Biochemist: The target is Protein BPS1, chloroplastic (BPS1), from Arabidopsis thaliana: ASSISKLVPKEKSDILTVSWMKQAMESLCETHNGIKTLITDLELPVSDWEDKWVDVYLDISVKLLDLCNAFSSELTRLNQGHLLLQFALHNLEANSPQNLSKAQSSLDSWKQHIVSKNPRIENCRAILSSLVQTLNLPKVKNSAKGKVLMRALYGVKVKTLYISGVFAAAFSGSSQNLMYLTVSNELPWAQSFMEVQNTMNAEIKNIFLSDGLTVLKELEAVASGVKKLYPAIQQGSIDPISLQPLKDSVTELSNGIDLVSKEVDCFFKILLSGRDTLLENLRSMGASTLQATSPKKAAGKNYRGF

The starting nanobody is: EVQLVESGGGLVQPGGSLRLSCAASGFTFSSYWMSWVRQAPGKGLEWVATIKQDGSEKSYVASVKGRFTISRDNAKKSLYLQMNSLRAEDTAVYYCARGPDWSGWFDYRGQGTLVTVSS

In silico complex, binder last:
């Protein structure tokens, strides 16, 4: 299993930046690909697996796909808001009273847009809570390969849960989505994870206490630039040179959103491919003696035993 | 059911021209501001042009002003973009979008039509 020390980027000052979010998602992609490699290296045929760890993997993956869809929905929402910024900048450059009035209206709409609630992000809390409720290091009997796999899956779940909780908090603007995970102290990485979590959560809470419009740093940079321009807009006179800092921050935000979106899509594809491959192998290898209960009926109750 | 269907995209050499069309249905076309927005590969959305409900007011992003012309025909429920003097940086998927005002904001857009400007 990968060391837990690779869960998050080392630079604390980058927390809640779009750059950090890109790096965090890259890390999740590497981690989940690592599980696929571990399964191959352990040479486990699907039919030799205990149902419980297969159920853990399948439960995690479907819920993570739902989280990815929520994150992609929010990134798409923010990207559409970019049109309001582009139109505002166009009108600020034209600098007539009518153009400045249109620019102010677009900027006001943009501010309302970025603080509005996304129902799919609000639903992430329920998804994350469900994953936390099943966060256990299962006891594995009579299988060294099974024990290695279960410890690896547990570490992957902890890392993914924590990073996803930070994403959900950042996108929702609410520290209520921050995860405060307690992990099994049997694992050598547990103390290191707890220290990283405590340090990162403290910094994130400090960001939530600030007077900003939003907690994402690139969004706040744009919001701050907009705020600085309001007096000049209302006075009817904009120096074109004074627009450059806002233009730069808008470009930086747009580029960052594009990069995070690409990584979320990459992560979605990794999860989907891994899930589909496992399900296909279970059905194809379908040892004829393993047709006991219908997979359609297995959701929920019987998976809680893990 | 609101529908916006773009057409007219394709491959063209730098300096060439294309005319994009958008057929609207499922709503009162003449009640909405209409826009063209575009998305280059791997990039976010970029506002291109907007036209008022009656066609009396048109706005363009600086990079296309003088080269592109937005127009509409409310009787045919159609939006157009005449693109002249095309450049490599105009390569994008072009979307027809409807909105409540001049800002390029939209509540519906089509599936888009790809314009590729390449030697």
């Amino acid at each position: 299993a990968s060391s837990i020390s690779k869960l998050v980027p080392k630079e604390k000052s980058d927390i809640l930046t779009v750059s950090w979010m890109k790096q965090a998602m890259e890390s999740l992609c590497e981690t989940h690909n690592g599980i696929k490699t571990l399964i191959t290296d352990l040479e486990l045929p699907v039919s030799d697996w205990e149902d419980k760890w297969v159920d853990v993997y399948l439960d995690i993956s479907v819920k993570l796909l739902d989280l990815c869809n929520a994150f992609s929905s929010e990134l798409t929402r923010l990207n559409q808001g970019h049109l309001l910024l582009q139109f505002a900048l166009h009108n600020l450059e034209a600098n007539s009273p009518q153009n400045l009035s249109k620019a102010q209206s677009s900027l006001d709409s943009w501010k309302q847009h970025i603080v509005s609630k996304n129902p799919r992000i609000e639903n992430c809390r329920a998804i994350l809570s469900s994953l936390v409720q099943t966060l256990n290091l299962p006891k594995v009997k009579n299988s060294a390969k099974g024990k290695v796999l279960m410890r690896a899956l547990y570490g992957v779940k902890v890392k993914t849960l924590y990073i996803s909780g930070v994403f959900a908090a950042a996108f929702s603007g609410s520290s209520q989505n921050l995860m405060y995970l307690t992990v099994s102290n049997e694992l050598p990485w547990a103390q290191s994870f707890m220290e990283v979590q405590n340090t990162m959560n403290a910094e994130i809470k400090n960001i939530f206490l600030s007077d900003g419009l939003t907690v994402l740093k690139e969004l706040e940079a744009v919001a701050s630039g907009v705020k600085k321009l309001y007096p000049a807009i209302q006075q009817g006179s904009i120096d074109p040179i004074s627009l450059q800092p806002l233009k730069d921050s808008v470009t930086e935000l747009s580029n960052g959103i594009d990069l995070v979106s690409k990584e979320v899509d990459c992560f979605f594809k990794i999860l989907l491919s891994g899930r589909d491959t496992l399900l296909e192998n279970l059905r194809s290898m379908g040892a004829s003696t393993l047709q006991a209960t219908s997979p359609k009926k297995a959701a929920g109750k019987n998976y809680r035993g893990f | 059911e609101v529908q916006l269907v773009e057409s007219g995209g394709g491959l063209v050499q730098p300096g060439g021209s294309l005319r994009l069309s958008c057929a609207a249905s499922g709503f009162t076309f003449s009640s909405y501001w209409m826009s063209w927005v575009r998305q280059a590969p791997g990039k976010g959305l970029e506002w291109v042009a907007t036209i008022k409900q009656d066609g009396s007011e048109k706005s363009y992003v600086a990079s296309v002003k003088g080269r592109f012309t937005i127009s509409r025909d409310n009787a045919k429920k159609s939006l157009y973009l005449q693109m002249n003097s095309l450049r490599a940086e105009d390569t994008a998927v072009y979307y027809c979008a409807r909105g409540p005002d001049w800002s390029g904001w939209f509540d519906y857009r089509g599936q888009g039509t790809l314009v590729t400007v390449s030697s």

Structural biologist: All structures and binding outcomes here are predictions, with no measurements behind them.

Biochemist: Numbering each chain sequentially, what happens with the binder mutations Ser35 to His, Ser59 to Asp and Asp101 to Glu?

Structural biologist: None of the old residues has a steady target contact. Predicted affinity is about the same, so the starting design remains the parent sequence. The binder shifts, and Asp59 in CDR2 hydrogen-bonds to and rests against target His90. His35 in CDR1 finds no partner, while Glu101 in CDR3 grazes target Ser105. Gains and losses may cancel.

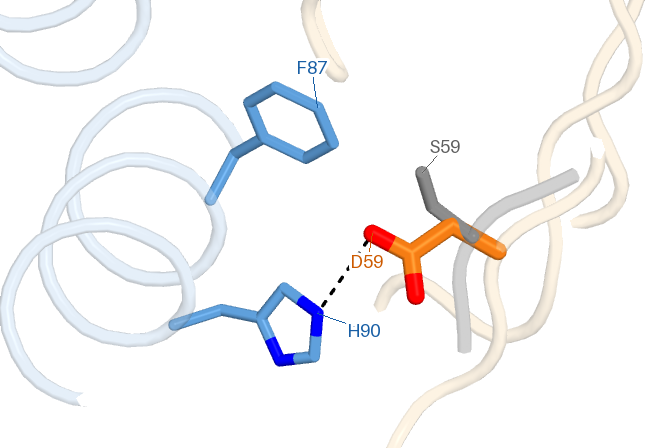
Ser59 to Asp, with the old side chain gray, the new one orange, and target Phe87 and His90 blue. In every panel, a dashed line is a polar contact in that particular model; the text goes by what most predictions agree on, which may be fewer bonds.

Biochemist: What about Ser59 to Asp with Ala62 to Asp and Gly99 to Leu?

Structural biologist: Of these, only framework Ala62 reaches the target, brushing His90. The modelled interface improves slightly, and this becomes the parent sequence. Asp59 again bonds to target His90, perhaps outweighing repulsion between Asp62 and target Glu93. Leu99 in CDR3 makes no lasting contact, and binder Ser103 trades packing against target Phe87 for a backbone hydrogen bond to Ser106.

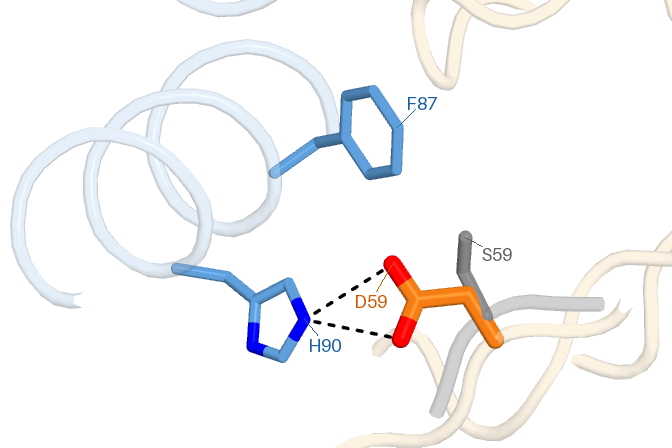
Ser59 to Asp beside target Phe87 and His90.

Biochemist: And Leu99 to Val with Gly104 to Leu, both in CDR3?

Structural biologist: Leu99 has no target partner, and Gly104 skims target Leu83, Leu84 and Phe87. Predicted affinity decreases. Leu104 lies against that phenylalanine, but binder Phe106 loses its backbone hydrogen bond to target Gln80, so the added bulk may displace the loop.

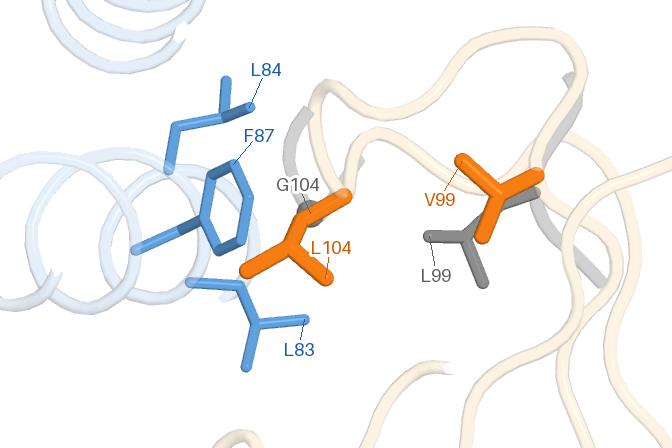
Gly104 to Leu and Leu99 to Val, with target Leu83, Leu84 and Phe87.

Biochemist: How do Trp102 to Asp and Phe106 to Asn fare?

Structural biologist: In CDR3, Trp102 leans on target Lys102 and Ser105, while Phe106 covers target Gln80 and Leu83 and makes that backbone bond. Predicted affinity is much higher, and both mutations carry forward. Asp102 sits against target Lys102, binder Ser103 gains contact with target Ser105, and Asn106 hardly reaches Gln80 and Leu83. An acid near a lysine may help, but the contacts don't explain so large a gain.

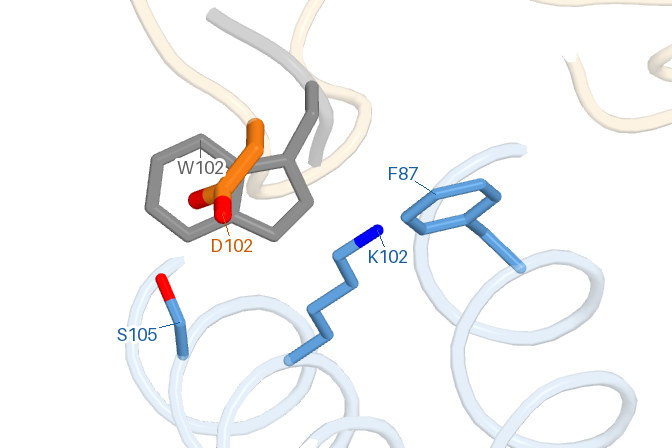
Trp102 to Asp near target Phe87, Lys102 and Ser105.

Biochemist: Suppose a variant has Leu99 to Tyr, Asp102 to Trp and Asn106 to Phe.

Structural biologist: Beforehand, Leu99 lacks steady contacts, Asp102 meets target Lys102, and Asn106 grazes target Gln80 and Leu83. This variant is far less likely to bind, by the model. It has no reliable placement, leaving no contacts to interpret. Tyrosine may crowd the loop, though it isn't changed alone.

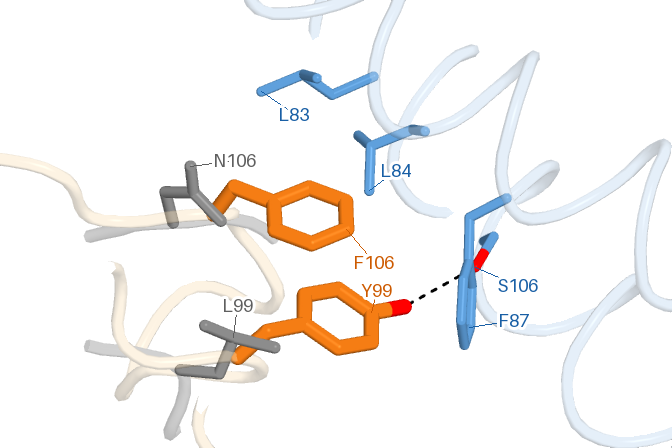
Asn106 to Phe and Leu99 to Tyr, with target Leu83, Leu84, Phe87 and Ser106.

Biochemist: What if Asp102 to Trp and Asn106 to Phe come with Gly104 to Ala?

Structural biologist: Asp102 and Asn106 start as just described, and Gly104 brushes target Leu84 and Phe87. The modelled interface deteriorates sharply. Trp102 covers target Phe87, Lys102 and Ser105, Ala104 meets Phe87, and Phe106 meets Leu83 without its former backbone bond. Binder Ser103 stops packing against target Ser105. Undoing the earlier pair of mutations probably accounts for much of the loss.

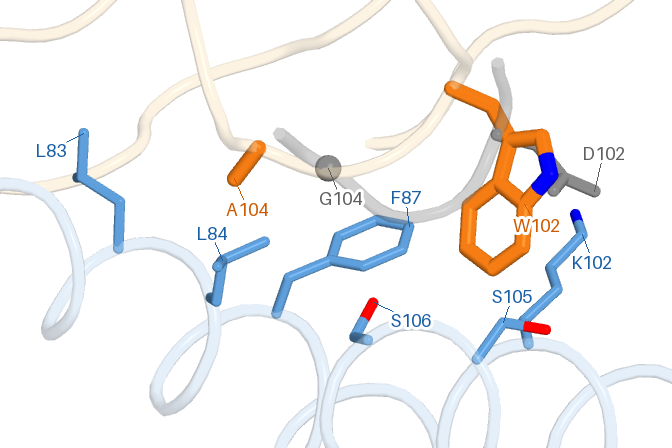
Asp102 to Trp and Gly104 to Ala, with target Leu83, Leu84, Phe87, Lys102, Ser105 and Ser106.

Biochemist: What comes of Glu57 to Trp, Ser103 to Thr, Gly104 to Thr and Trp105 to His?

Structural biologist: Glu57 in CDR2 forms a salt bridge with target Lys102. In CDR3, Ser103 engages target Ser105 and Ser106, Gly104 skims Leu84 and Phe87, and Trp105 rests on target Leu84 and His113. This is expected to be a far weaker binder, and no dependable pose emerges. Losing both a charge pair and a large nonpolar ring is a plausible cause.

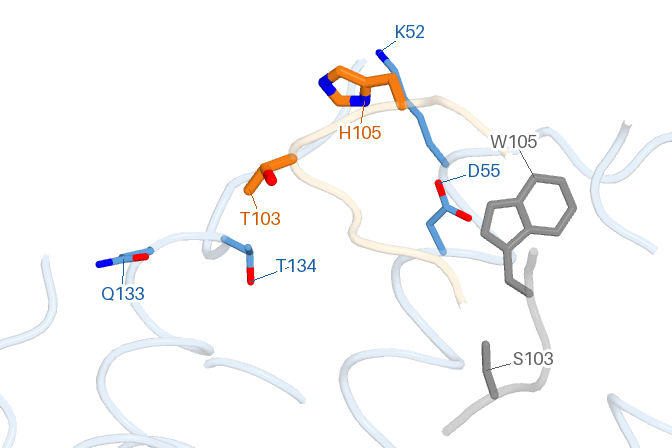
Trp105 to His and Ser103 to Thr, with the old binder overlaid on the new pose near target Lys52, Asp55, Gln133 and Thr134.

Biochemist: And Asp59 to Tyr, Asp102 to Met, Gly104 to Ile and Trp105 to Thr?

Structural biologist: On the target, Asp59 bonds to His90, Asp102 meets Lys102, Gly104 grazes Leu84 and Phe87, and Trp105 covers Leu84 and His113. Predicted affinity is much lower. The binder's position is again uncertain. This variant and the previous one both replace Gly104 and Trp105, suggesting that one or both matter.

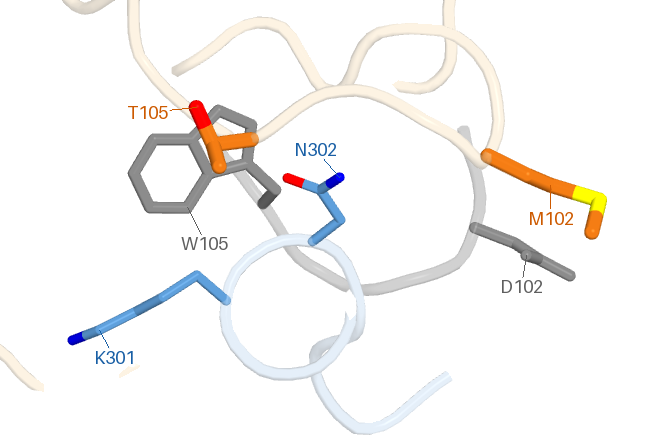
Trp105 to Thr and Asp102 to Met, with the old binder overlaid on the new pose near target Lys301 and Asn302.

Biochemist: How about Ser35 to His, Asp62 to Ala, Leu99 to Gly, Asp102 to Trp and Asn106 to Phe?

Structural biologist: Ser35 and Leu99 lack steady partners. Asp62 lies near target Glu93, Asp102 against Lys102, and Asn106 just within reach of Gln80 and Leu83. Predicted affinity increases slightly, giving a new parent sequence. Trp102 spans target Phe87, Lys102 and Ser105, and Phe106 regains its full packing and backbone bond. Binder Ser103 returns to target Phe87, leaving Ser105 and Ser106. His35, Ala62 and Gly99 make no stable contact. Relieving charge repulsion and freeing the loop may help the aromatics fit, but no single mutation can take the credit.

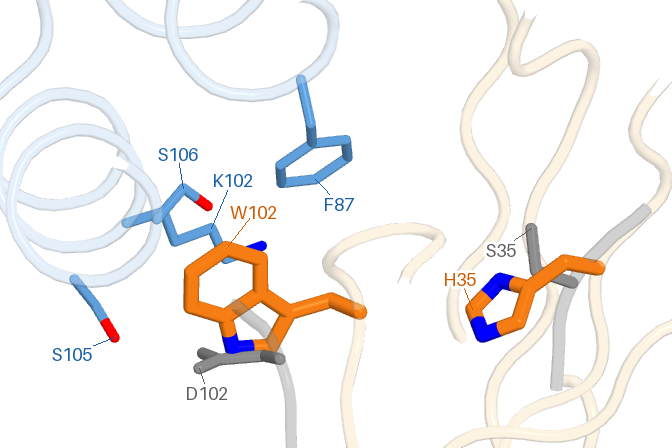
Asp102 to Trp and Ser35 to His, with target Phe87, Lys102, Ser105 and Ser106.

Biochemist: What do Trp102 to Met, Ser103 to Asp and Trp105 to Leu do?

Structural biologist: Trp102 and Ser103 hold the contacts just described, and Trp105 lies across target Gln80, Leu84 and His113. The modelled interface deteriorates greatly. Met102 has no steady contact, Asp103 grazes target Ser109, and Leu105 keeps only His113. Binder Leu45 loses its backbone bond to target Asn79. New packing elsewhere, including binder Tyr108 on target Gln80, apparently cannot replace the broad tryptophan rings.

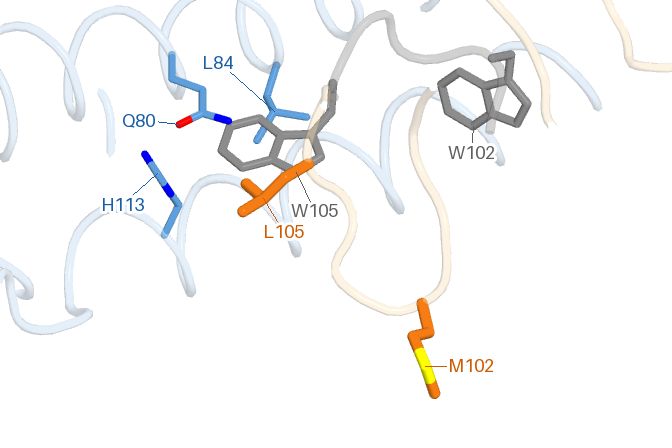
Trp105 to Leu and Trp102 to Met, with the old binder overlaid on the new pose near target Gln80, Leu84 and His113.

Biochemist: And Gly104 to Ala alone?

Structural biologist: Gly104 now just brushes target Leu83. Predicted affinity is essentially unchanged, and glycine stays. Alanine lightly touches target Leu83 and Phe87, so a methyl group seems to fit while adding little.

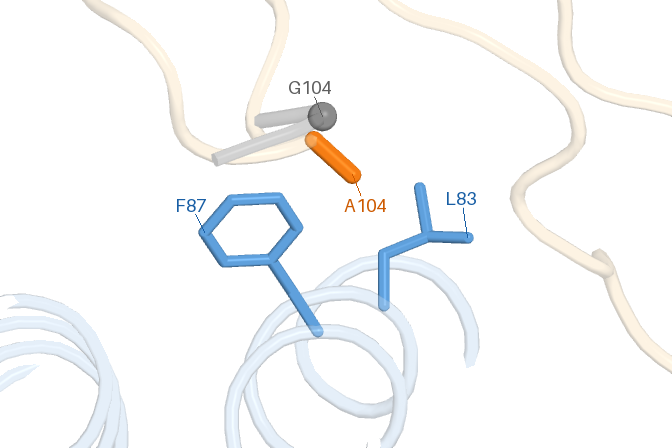
Gly104 to Ala beside target Leu83 and Phe87.

Biochemist: What about Gly99 to Ala?

Structural biologist: Gly99 has no steady hold on the target. The variant is less likely to bind, by the model. Alanine has none either, but binder Ser103 leaves target Phe87 for a backbone bond to Ser106, as it does with Leu99. A side chain here probably reshapes CDR3.

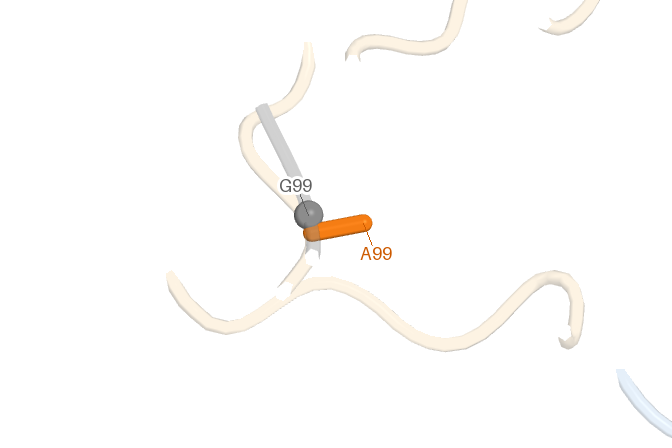
Gly99 to Ala, with no target residue near enough to draw.

Biochemist: How does Gly104 to Tyr compare?

Structural biologist: The glycine again only skims target Leu83. Predicted affinity is lower. Tyrosine presses against target Gln86 and Phe87, but binder Trp47 loses Phe87, and the salt bridge from Glu57 to target Lys102 disappears. The ring seems to make its contacts at the expense of better ones.

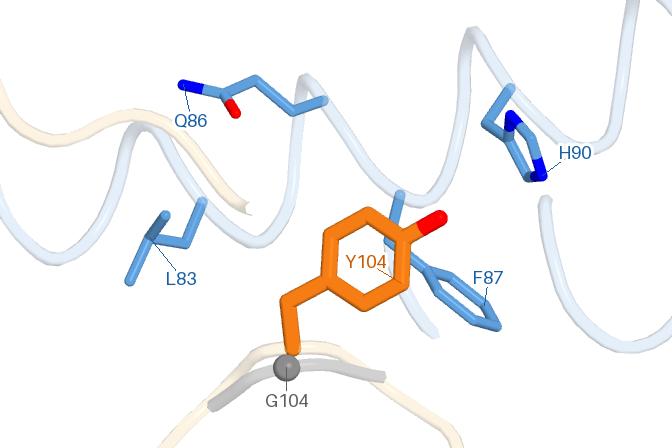
Gly104 to Tyr among target Leu83, Gln86, Phe87 and His90.

Biochemist: And binder Trp33 to Phe with Lys52 to Asn?

Structural biologist: These sit in CDR1 and CDR2, without steady target contacts. The variant is expected to be a weaker binder. Neither replacement engages the target. Binder Leu45 gains packing against target Asn79, but Glu57 loses its salt bridge and Ser103 leaves target Phe87. One or both original residues may position their neighbours.

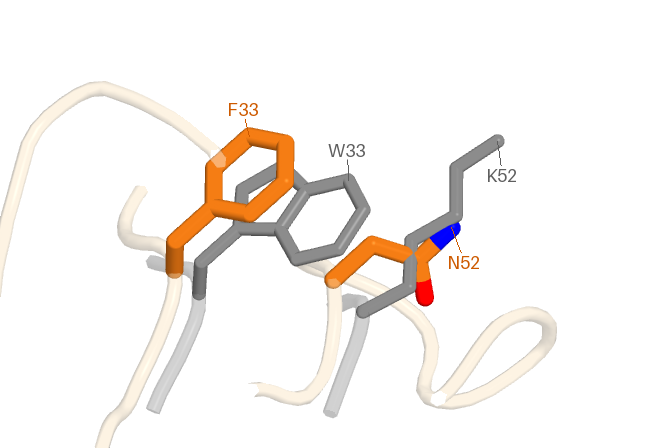
Trp33 to Phe and Lys52 to Asn, with no target residue close enough to show.

Biochemist: Which design comes out best overall?

Structural biologist: The one differing from the start only by Ser35 to His and Ser59 to Asp: EVQLVESGGGLVQPGGSLRLSCAASGFTFSSYWMHWVRQAPGKGLEWVATIKQDGSEKDYVASVKGRFTISRDNAKKSLYLQMNSLRAEDTAVYYCARGPDWSGWFDYRGQGTLVTVSS

Its modelled interface is confident, and its predicted affinity is far higher than the starting design's. The first variant has the same mutations plus Asp101 to Glu, which suggests that the longer acid cancels their benefit.

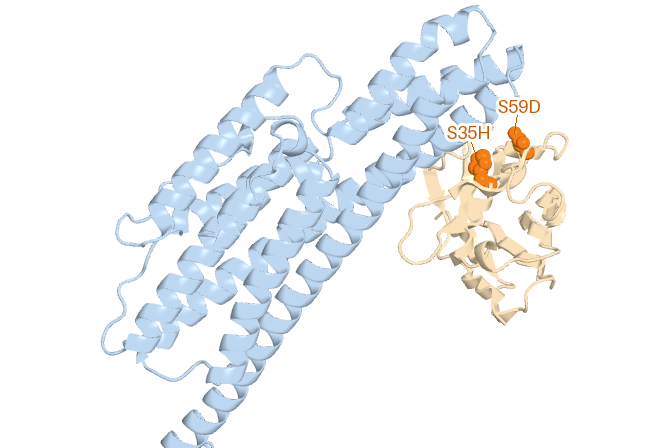
The whole final complex, with the target pale blue, the binder pale orange, and the changed side chains, His35 and Asp59, as orange spheres.

Biochemist: So what does this target want from a binder?

Structural biologist: The predictions favor aromatic and nonpolar cover for the target's helical surface around Leu83, Leu84 and Phe87. CDR3 supplies Trp102, Trp105 and Phe106, assisted by small Ser103, and the framework supplies Val37, Leu45 and Trp47. Backbone hydrogen bonds link binder Gly44, Leu45 and Trp47 to target Asp258, Asn79 and Gln86. Acids suit CDR2, with Glu57 facing target Lys102 and Asp59 facing His90, although Asp59's benefit is never isolated from accompanying mutations such as His35. Binder Asp102 with Asn106 is a predicted alternative to those two aromatics when Asp62 and Leu99 are present.

Elsewhere in the binder, the predictions favor glycine at 99, aspartate at 101, glycine or alanine at 104, and keeping the Trp33 and Lys52 pair. They argue against bulk at 104 and, more tentatively, against a smaller residue at 105 or an acid at 62 beside target Glu93.